# Fitting a nanobody to a helix-turn-helix protein

A small helical protein poses a chemical problem: its surface mixes charged, polar and greasy groups, and a binder must cover the greasy ones without leaving the others short of partners. The target here was an HTH cro/C1-type domain-containing protein from Eubacteriales, and the binder was a nanobody. All structures and binding effects were computed, so however plausible, they remain unmeasured predictions.

Target sequence: MERFGVKLRQLREDKGLTQQEFASLLDMNRATISHYESNLSYPCADVLVKMANFFHVSVDQLLGRSGISVDVFDGLTEEQIQSVQEIMRQYRDMNHRLSQYEHSHCES

Starting nanobody: DVQLQESGGGLVQAGGSLRLSCAASGSILSFNVVGWWRQAPGKEREFVARILNKRDISLADSVKGRFTISIDSAENTLALQMNRLKPEDTAVYYCFALSDRLYWGQGTQVTVSS

Co-folded model of the target and the binder:
Amino acid sequence: MERFGVKLRQLREDKGLTQQEFASLLDMNRATISHYESNLSYPCADVLVKMANFFHVSVDQLLGRSGISVDVFDGLTEEQIQSVQEIMRQYRDMNHRLSQYEHSHCES
Amino acid sequence: DVQLQESGGGLVQAGGSLRLSCAASGSILSFNVVGWWRQAPGKEREFVARILNKRDISLADSVKGRFTISIDSAENTLALQMNRLKPEDTAVYYCFALSDRLYWGQGTQVTVSS
């Protein structure tokens, strides 16, 4: 839940969009985007799908959910799972930043 | 780098029509979102129309029923057909495209005389 607002803001800012521009492109206006990014309200499923399509990401990526199945965590304690999930979140953030950098770095 | 170039602007009488085109240096179909914004003198930029993922069309309420947005894949252009133009449609019209980031054209002037 709290991760959604931060993820949405990051995706929007990575595209160079203001909140107003983003809202207009999604056929929304007012403070709705600001409320989503501040976790004051949460979008319905249809809006989540539209956002995912807009950013070309999965709904799971948008919600900050990992693609790791329960089978991967089999045999781990709850504390161990939380630690692994945090480490993976950090690597995913790093990989996103590296992917953006390589688009600007054409030939080497 | 992505380059966008608008064309088709000009002076037209109220009630008339214009067709704007936007050419992209890469494939127009490669962008997640393509569309048009406009800015009248002394006013904030105003959303006009966009296509999301090649299929999901949205237009501003002020232009619904009068404007049509489309992609001409054969010419690799984004088009805005503007019908029943009104003086309040007078503005600079900007093509935009979104992929890794937001790209803007330089704009084309549309002037609607009464």

Numbering runs sequentially along each chain, not by an antibody scheme. Every edit was made in the binder, and each trial was compared with the parent, the best design up to that point.

## The CDR2 and CDR3 loops

The starting design had no reliable pose on the target. Trial 1, p.Leu98Trp, enlarged a CDR3 leucine that therefore had no assignable contacts. After this edit, the predicted affinity was lower. The variant had no dependable pose either, so contacts could not explain the loss.

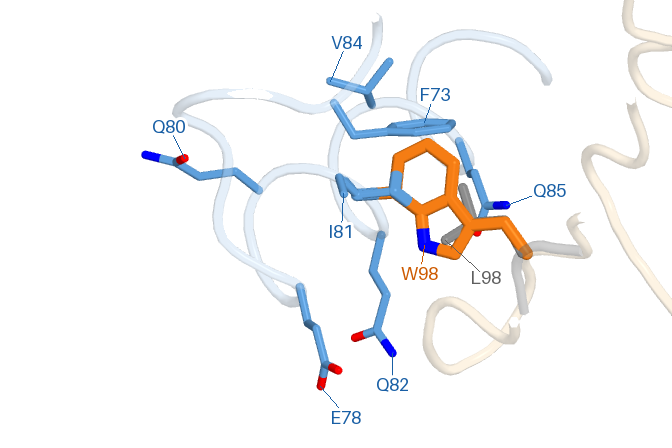
The p.Leu98Trp edit near target Phe73, Ile81 and Val84, with the old binder overlaid on the new pose, the old side chain gray, the new one orange and target residues blue. Each close-up shows one of several predicted models, with close polar atoms joined by dashes; only those that persist from model to model count as bonds in the text.

Trial 2, p.Arg50Gly, removed a long, positive CDR2 side chain with no known partner. Predicted engagement of the target was reduced, and the binder's placement stayed uncertain.

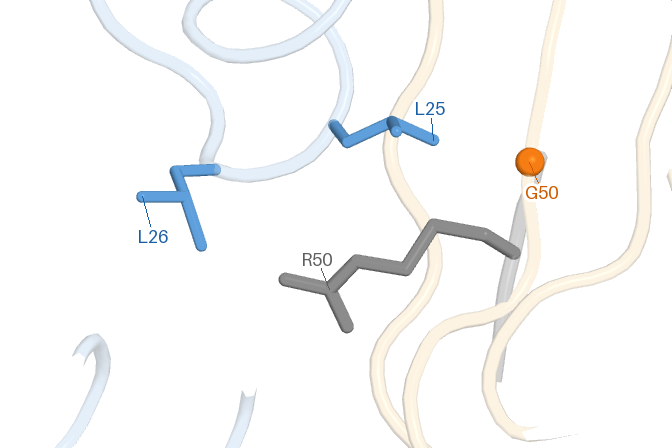
The p.Arg50Gly edit with target Leu25 and Leu26.

Trial 3, p.Leu52Gly, stripped a hydrophobic side chain from the same unplaced loop. Modelled binding was impaired. Glycine can loosen a loop, but without a trustworthy pose that was only conjecture.

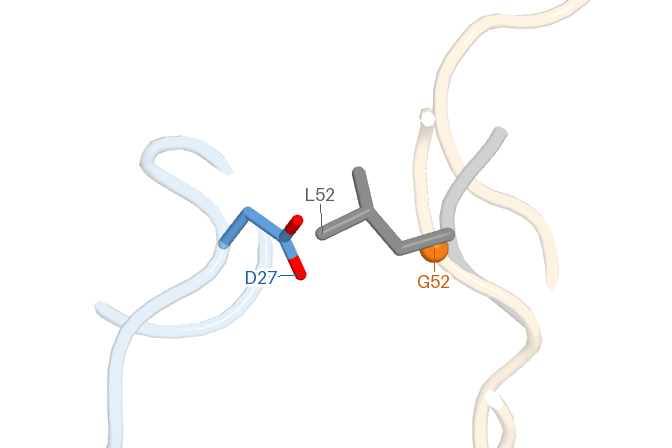
The p.Leu52Gly edit near target Asp27, with the old binder overlaid on the new pose.

Trial 4 combined p.Asp56Tyr in CDR2 with p.Ser99Lys in CDR3, making the binder more positive at two positions without established contacts. This sequence was predicted to bind more loosely. No clear pose emerged, and neither edit could be singled out.

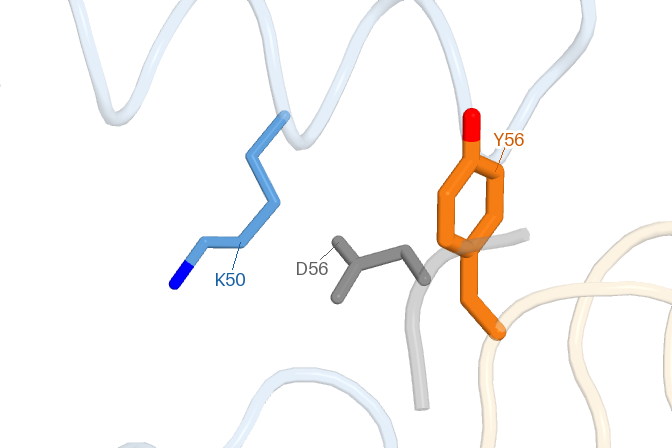
The p.Asp56Tyr edit with target Lys50.

Trial 5 paired p.Leu52Ile with p.Ser99Thr, giving two residues with no known partners a branch next to the backbone. In predicted binding, the variant was inferior to the parent. Its placement was again unresolved, and the starting design remained the parent.

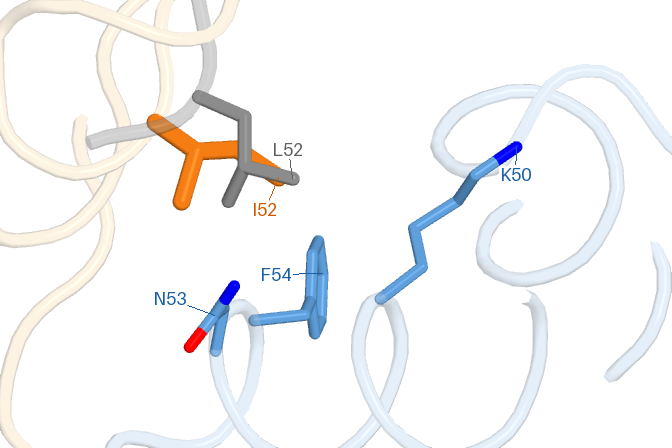
The p.Leu52Ile edit with target Lys50, Asn53 and Phe54.

## CDR1 and CDR3 along the target surface

Trial 6, p.Asn32Gln, lengthened a CDR1 amide, also without defined contacts, by one methylene. After this edit, the predicted affinity was higher, and the variant became the parent. A credible pose appeared, in which Gln32 hydrogen-bonded to the backbone of target Phe54 and packed against that residue. The extra length probably let the amide reach a partner whose position was fixed by the target's fold.

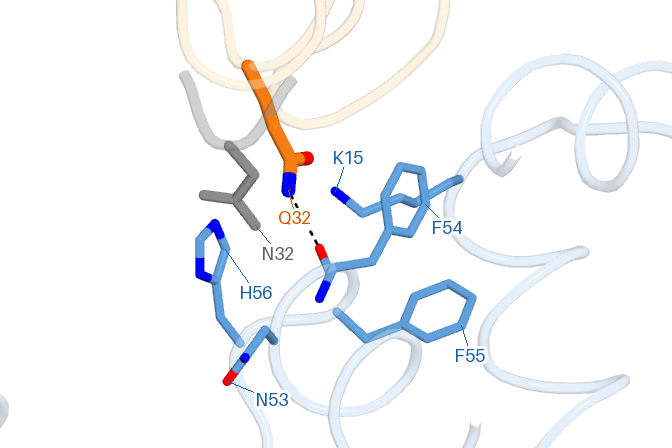
The p.Asn32Gln edit with target Asn53, Phe54 and His56.

Trial 7, p.Leu102Ala, shortened a CDR3 residue that lay against target Leu17 and shared a backbone-to-backbone hydrogen bond with target Lys15. Predicted engagement improved, and the edit was carried forward.

Ala102 kept the hydrogen bond but gave up the Leu17 contact. Binder Phe96 now packed against target Leu17, binder Arg101 against target Lys15, and binder Trp104 against target Glu21, while binder Arg45 lost its salt bridge to Glu21. The smaller side chain may have let its neighbors settle onto the target.

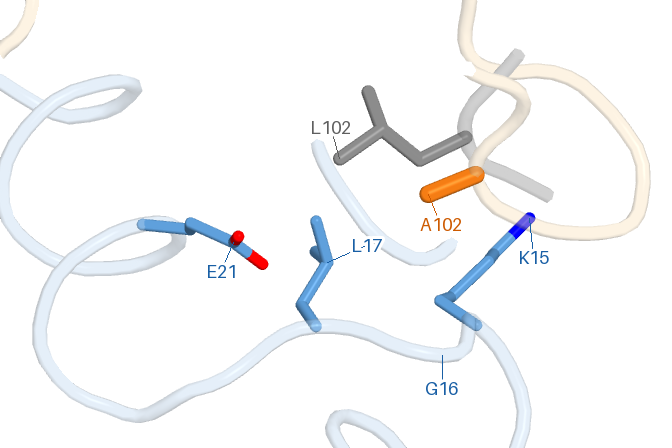
The p.Leu102Ala edit with target Lys15, Gly16, Leu17 and Glu21.

Trial 8, p.Ser99Thr, added a methyl group to a CDR3 serine whose backbone hydrogen-bonded to target Lys15. Modelled binding was preserved, and the parent stayed. Thr99 made the same bond, as might be expected of an interaction that did not use its side chain.

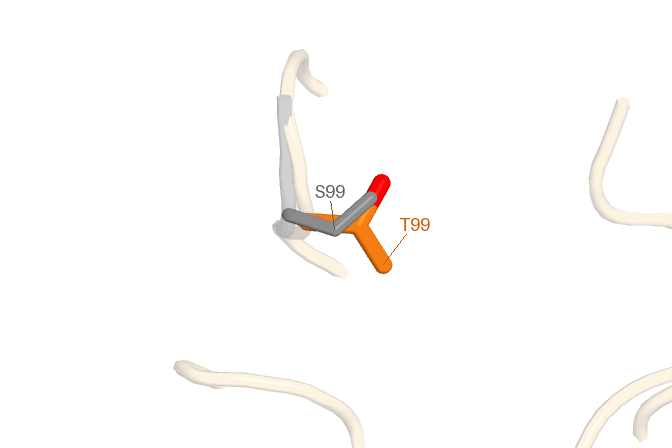
The p.Ser99Thr edit, with no target residue close enough to draw.

Trial 9, p.Gln32Glu, replaced the amide bonded to the backbone of target Phe54 with a carboxylate of similar size. This sequence was predicted to bind more loosely and was dropped. Glu32 instead hydrogen-bonded to and packed against target His56, and binder Leu52 lost contact with Phe54. A charged carboxylate cannot donate a hydrogen bond, so it probably could not take over the amide's role.

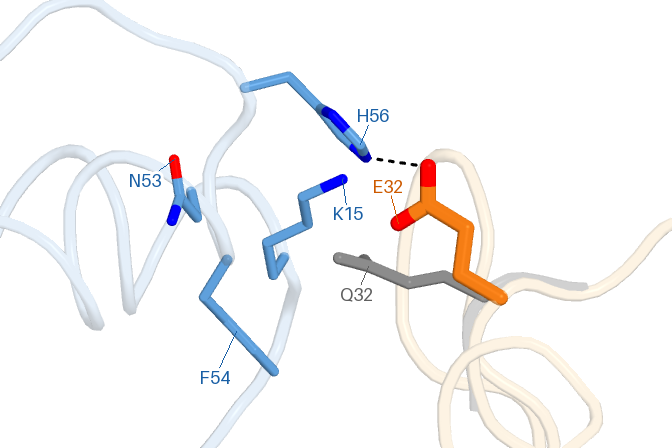
The p.Gln32Glu edit with target Asn53, Phe54 and His56.

## The surface around target Leu25 and Phe54

Trial 10 combined p.Val33Phe in CDR1 with p.Leu98Val in CDR3. Val33 only grazed target Leu25 and Phe54, whereas Leu98 nestled against target Lys15, Leu17 and Phe54. In predicted binding, the variant was far inferior to the parent and was discarded. It no longer had a reliable pose. Phenylalanine may have crowded the interface, or valine may have fallen short of leucine's partners, but the trial could not separate these possibilities.

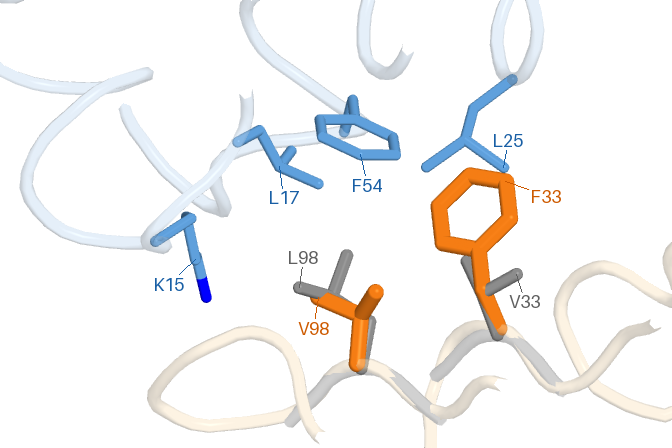
The p.Val33Phe and p.Leu98Val edits, overlaid on the parent's pose, with target Lys15, Leu17, Leu25 and Phe54.

Trial 11 joined p.Arg50Gly and p.Leu52Trp in CDR2. Arg50 packed against target Leu25, hydrogen-bonded to its backbone and formed a salt bridge with target Asp27, while Leu52 rested on target Phe54. After these edits, the predicted affinity was higher, and both passed into the new parent.

Gly50 made no lasting contact, but Trp52 covered both Leu25 and Phe54. Binder Phe47 shifted from target Ser24 to Leu25, and binder Ala102 gained contact with target Leu17 as binder Leu98 lost it. Binder Ser58 also lost its hydrogen bond to Asp27. Removing arginine may have made room for the broad indole ring, trading exposed polar bonds for hydrophobic burial. The credit belonged to the pair, since p.Leu52Trp was never tried alone and p.Arg50Gly alone had fared worse in the starting design.

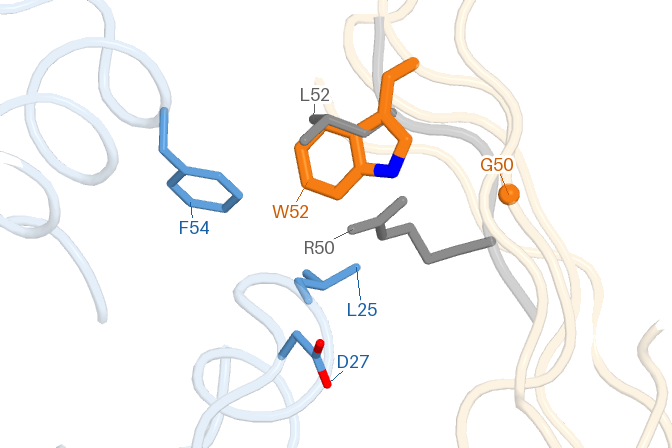
The p.Arg50Gly and p.Leu52Trp edits with target Leu25, Asp27 and Phe54.

## CDR1 and CDR3 beside target Phe54 and Lys15

Trial 12, p.Gln32Asn, restored the original amide where glutamine bonded to the backbone of target Phe54. Predicted engagement was reduced, so Gln32 stayed. Asn32 lay against target His56 and hydrogen-bonded to it instead. With the functional group unchanged, shorter reach was the likely cause.

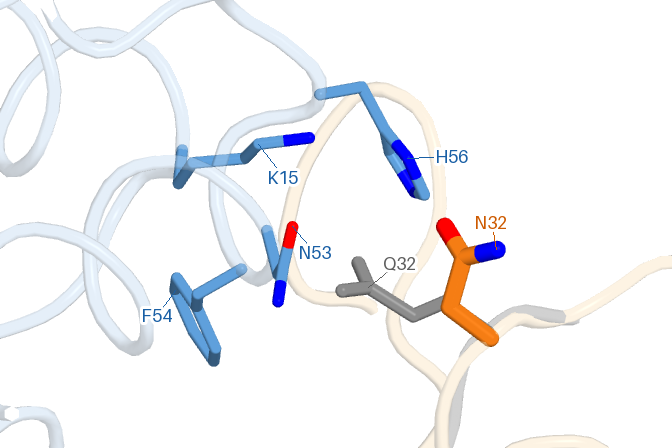
The p.Gln32Asn edit with target Asn53, Phe54 and His56.

Trial 13 combined p.Val33Ile with p.Ser99Ala. In this parent, Val33 had no persistent target contact, and the Ser99 backbone still bonded to target Lys15. Modelled binding was preserved, and neither edit was adopted. Ile33 reached target Leu25 and Ala99 kept the backbone bond, but binder Trp52 lost contact with target Phe54. The gain and the loss may have offset each other.

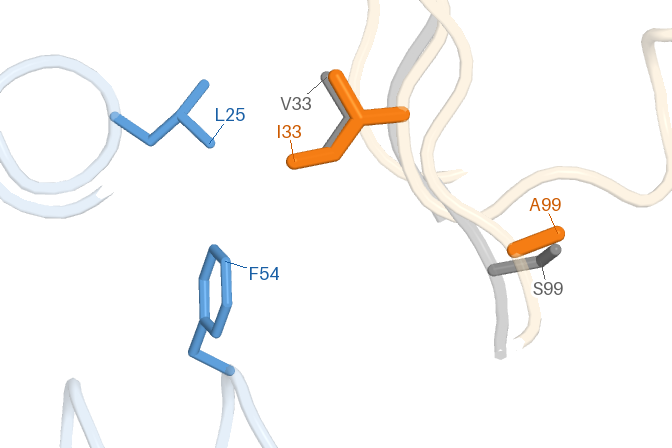
The p.Val33Ile and p.Ser99Ala edits with target Leu25 and Phe54.

Trial 14 made p.Val33Ile alone, extending the valine that stood mostly clear of the target. This sequence was predicted to bind about as tightly as the parent, which was retained. Ile33 again packed against target Leu25, this time with no loss elsewhere. The added contact seemingly contributed little, perhaps because other binder residues already covered that leucine.

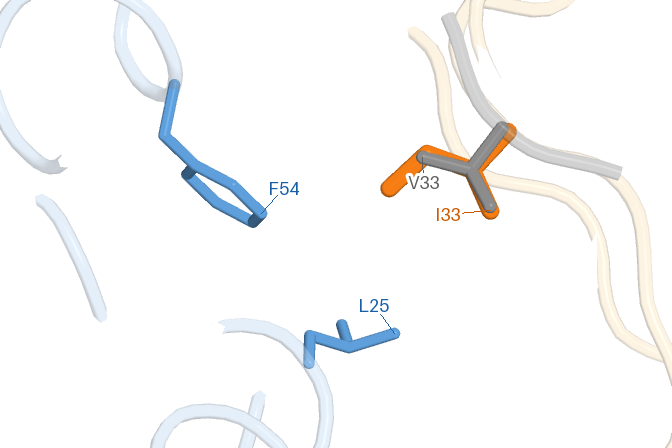
The p.Val33Ile edit with target Leu25 and Phe54.

Trial 15 paired p.Leu98Val with p.Ala102Phe in CDR3. Leu98 packed against target Lys15 and Phe54, while Ala102 touched target Leu17 and held the backbone bond to Lys15. In predicted binding, the variant was far inferior to the parent and was set aside. No dependable pose remained. Val98 had also featured in trial 10, which made it a suspect, though it was never isolated. Bulk at position 102 was another candidate, given that alanine had outperformed leucine there.

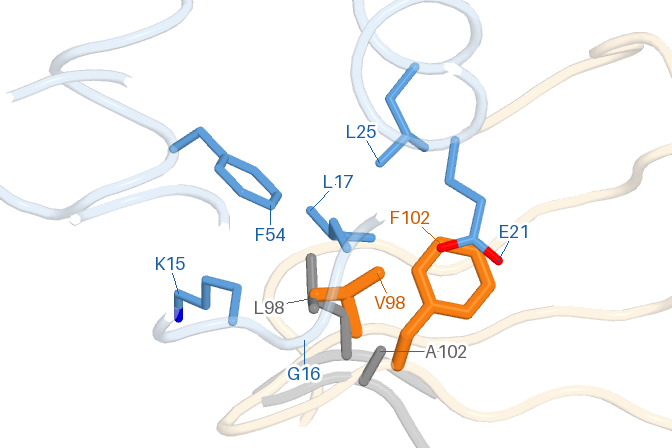
The p.Leu98Val and p.Ala102Phe edits with target Lys15, Leu17, Leu25 and Phe54.

Trial 16 made p.Ser99Ala alone, removing the hydroxyl from the residue whose backbone bonded to target Lys15. After this edit, the predicted affinity was about the same, and the parent stayed. Ala99 kept the bond, as threonine had, suggesting that the main chain did the work here.

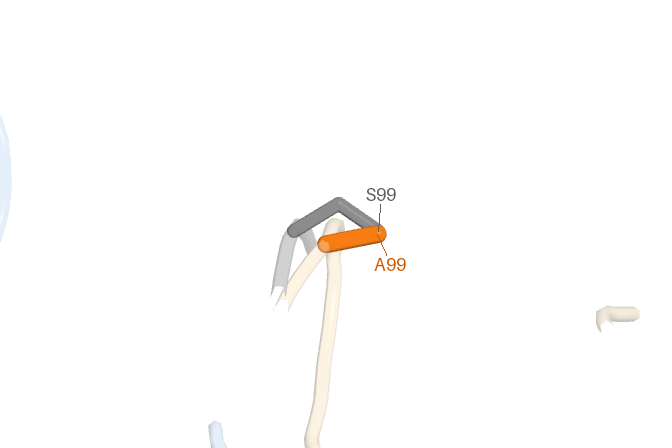
The p.Ser99Ala edit, with no target residue close enough to draw.

Trial 17, p.Gln32Arg, put a longer, positive side chain in place of the amide bonded to the backbone of target Phe54. Predicted engagement was greatly reduced, and the edit was rejected. Arg32 kept that bond and also packed against and hydrogen-bonded to target His56, so the contacts alone did not explain the loss. Its size or charge may have suited the site poorly.

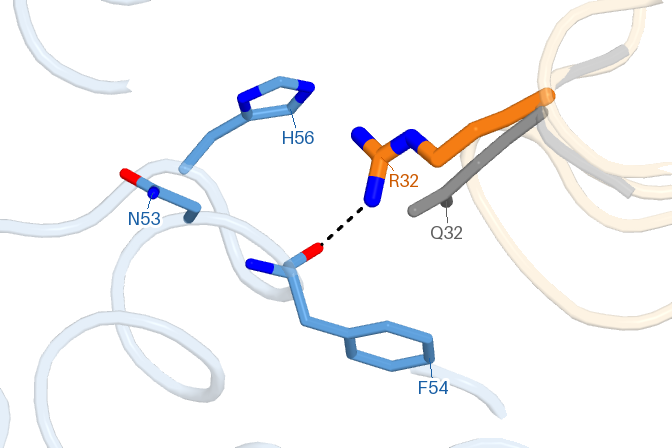
The p.Gln32Arg edit near target Asn53, Phe54 and His56, with the old binder overlaid on the new pose.

## The whole interface

The best design came from trial 11 and carried p.Asn32Gln, p.Arg50Gly, p.Leu52Trp and p.Leu102Ala. Its predicted binding was far better than that of the starting design, although the modelled interface was only moderately certain.

Final nanobody: DVQLQESGGGLVQAGGSLRLSCAASGSILSFQVVGWWRQAPGKEREFVAGIWNKRDISLADSVKGRFTISIDSAENTLALQMNRLKPEDTAVYYCFALSDRAYWGQGTQVTVSS

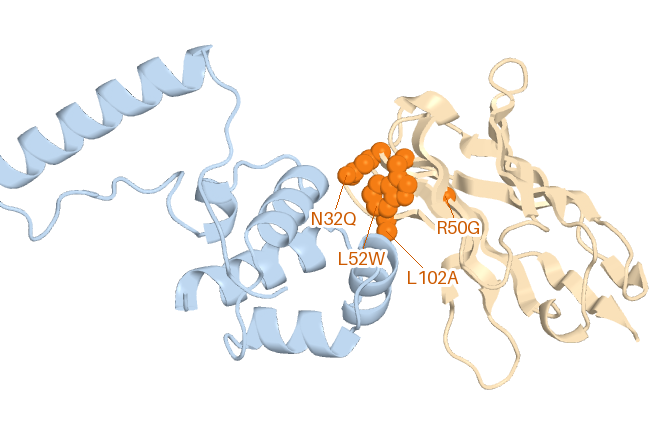
The final complex, with the target pale blue, the binder pale orange and side chains that differ from the start shown as orange spheres.

The predictions favored hydrophobic cover for target Leu17 in a loop and Leu25 and Phe54 on helices. Binder Trp52, paired with glycine at position 50, spanned Leu25 and Phe54. Binder Phe96 covered Leu17 and Leu25, and binder Leu98 lay against target Lys15 and Phe54. The framework contributed aromatics too: Trp37 met target Glu21, Ser24 and Leu25, Phe47 met Leu25, and Trp104 met Glu21.

Around that patch, the predictions favored glutamine at binder position 32, a neutral amide long enough to reach the backbone of target Phe54. Target Lys15 was held by the backbones of binder residues 99 and 102 and by packing from binder Arg101. Position 102 did best with a small alanine, position 99 accepted serine, threonine or alanine, and position 33 accepted valine or isoleucine.

The predictions disfavored asparagine, glutamate and especially arginine at position 32, even though each gained contact with target His56. They also argued against combining valine at position 98 with phenylalanine at either 33 or 102.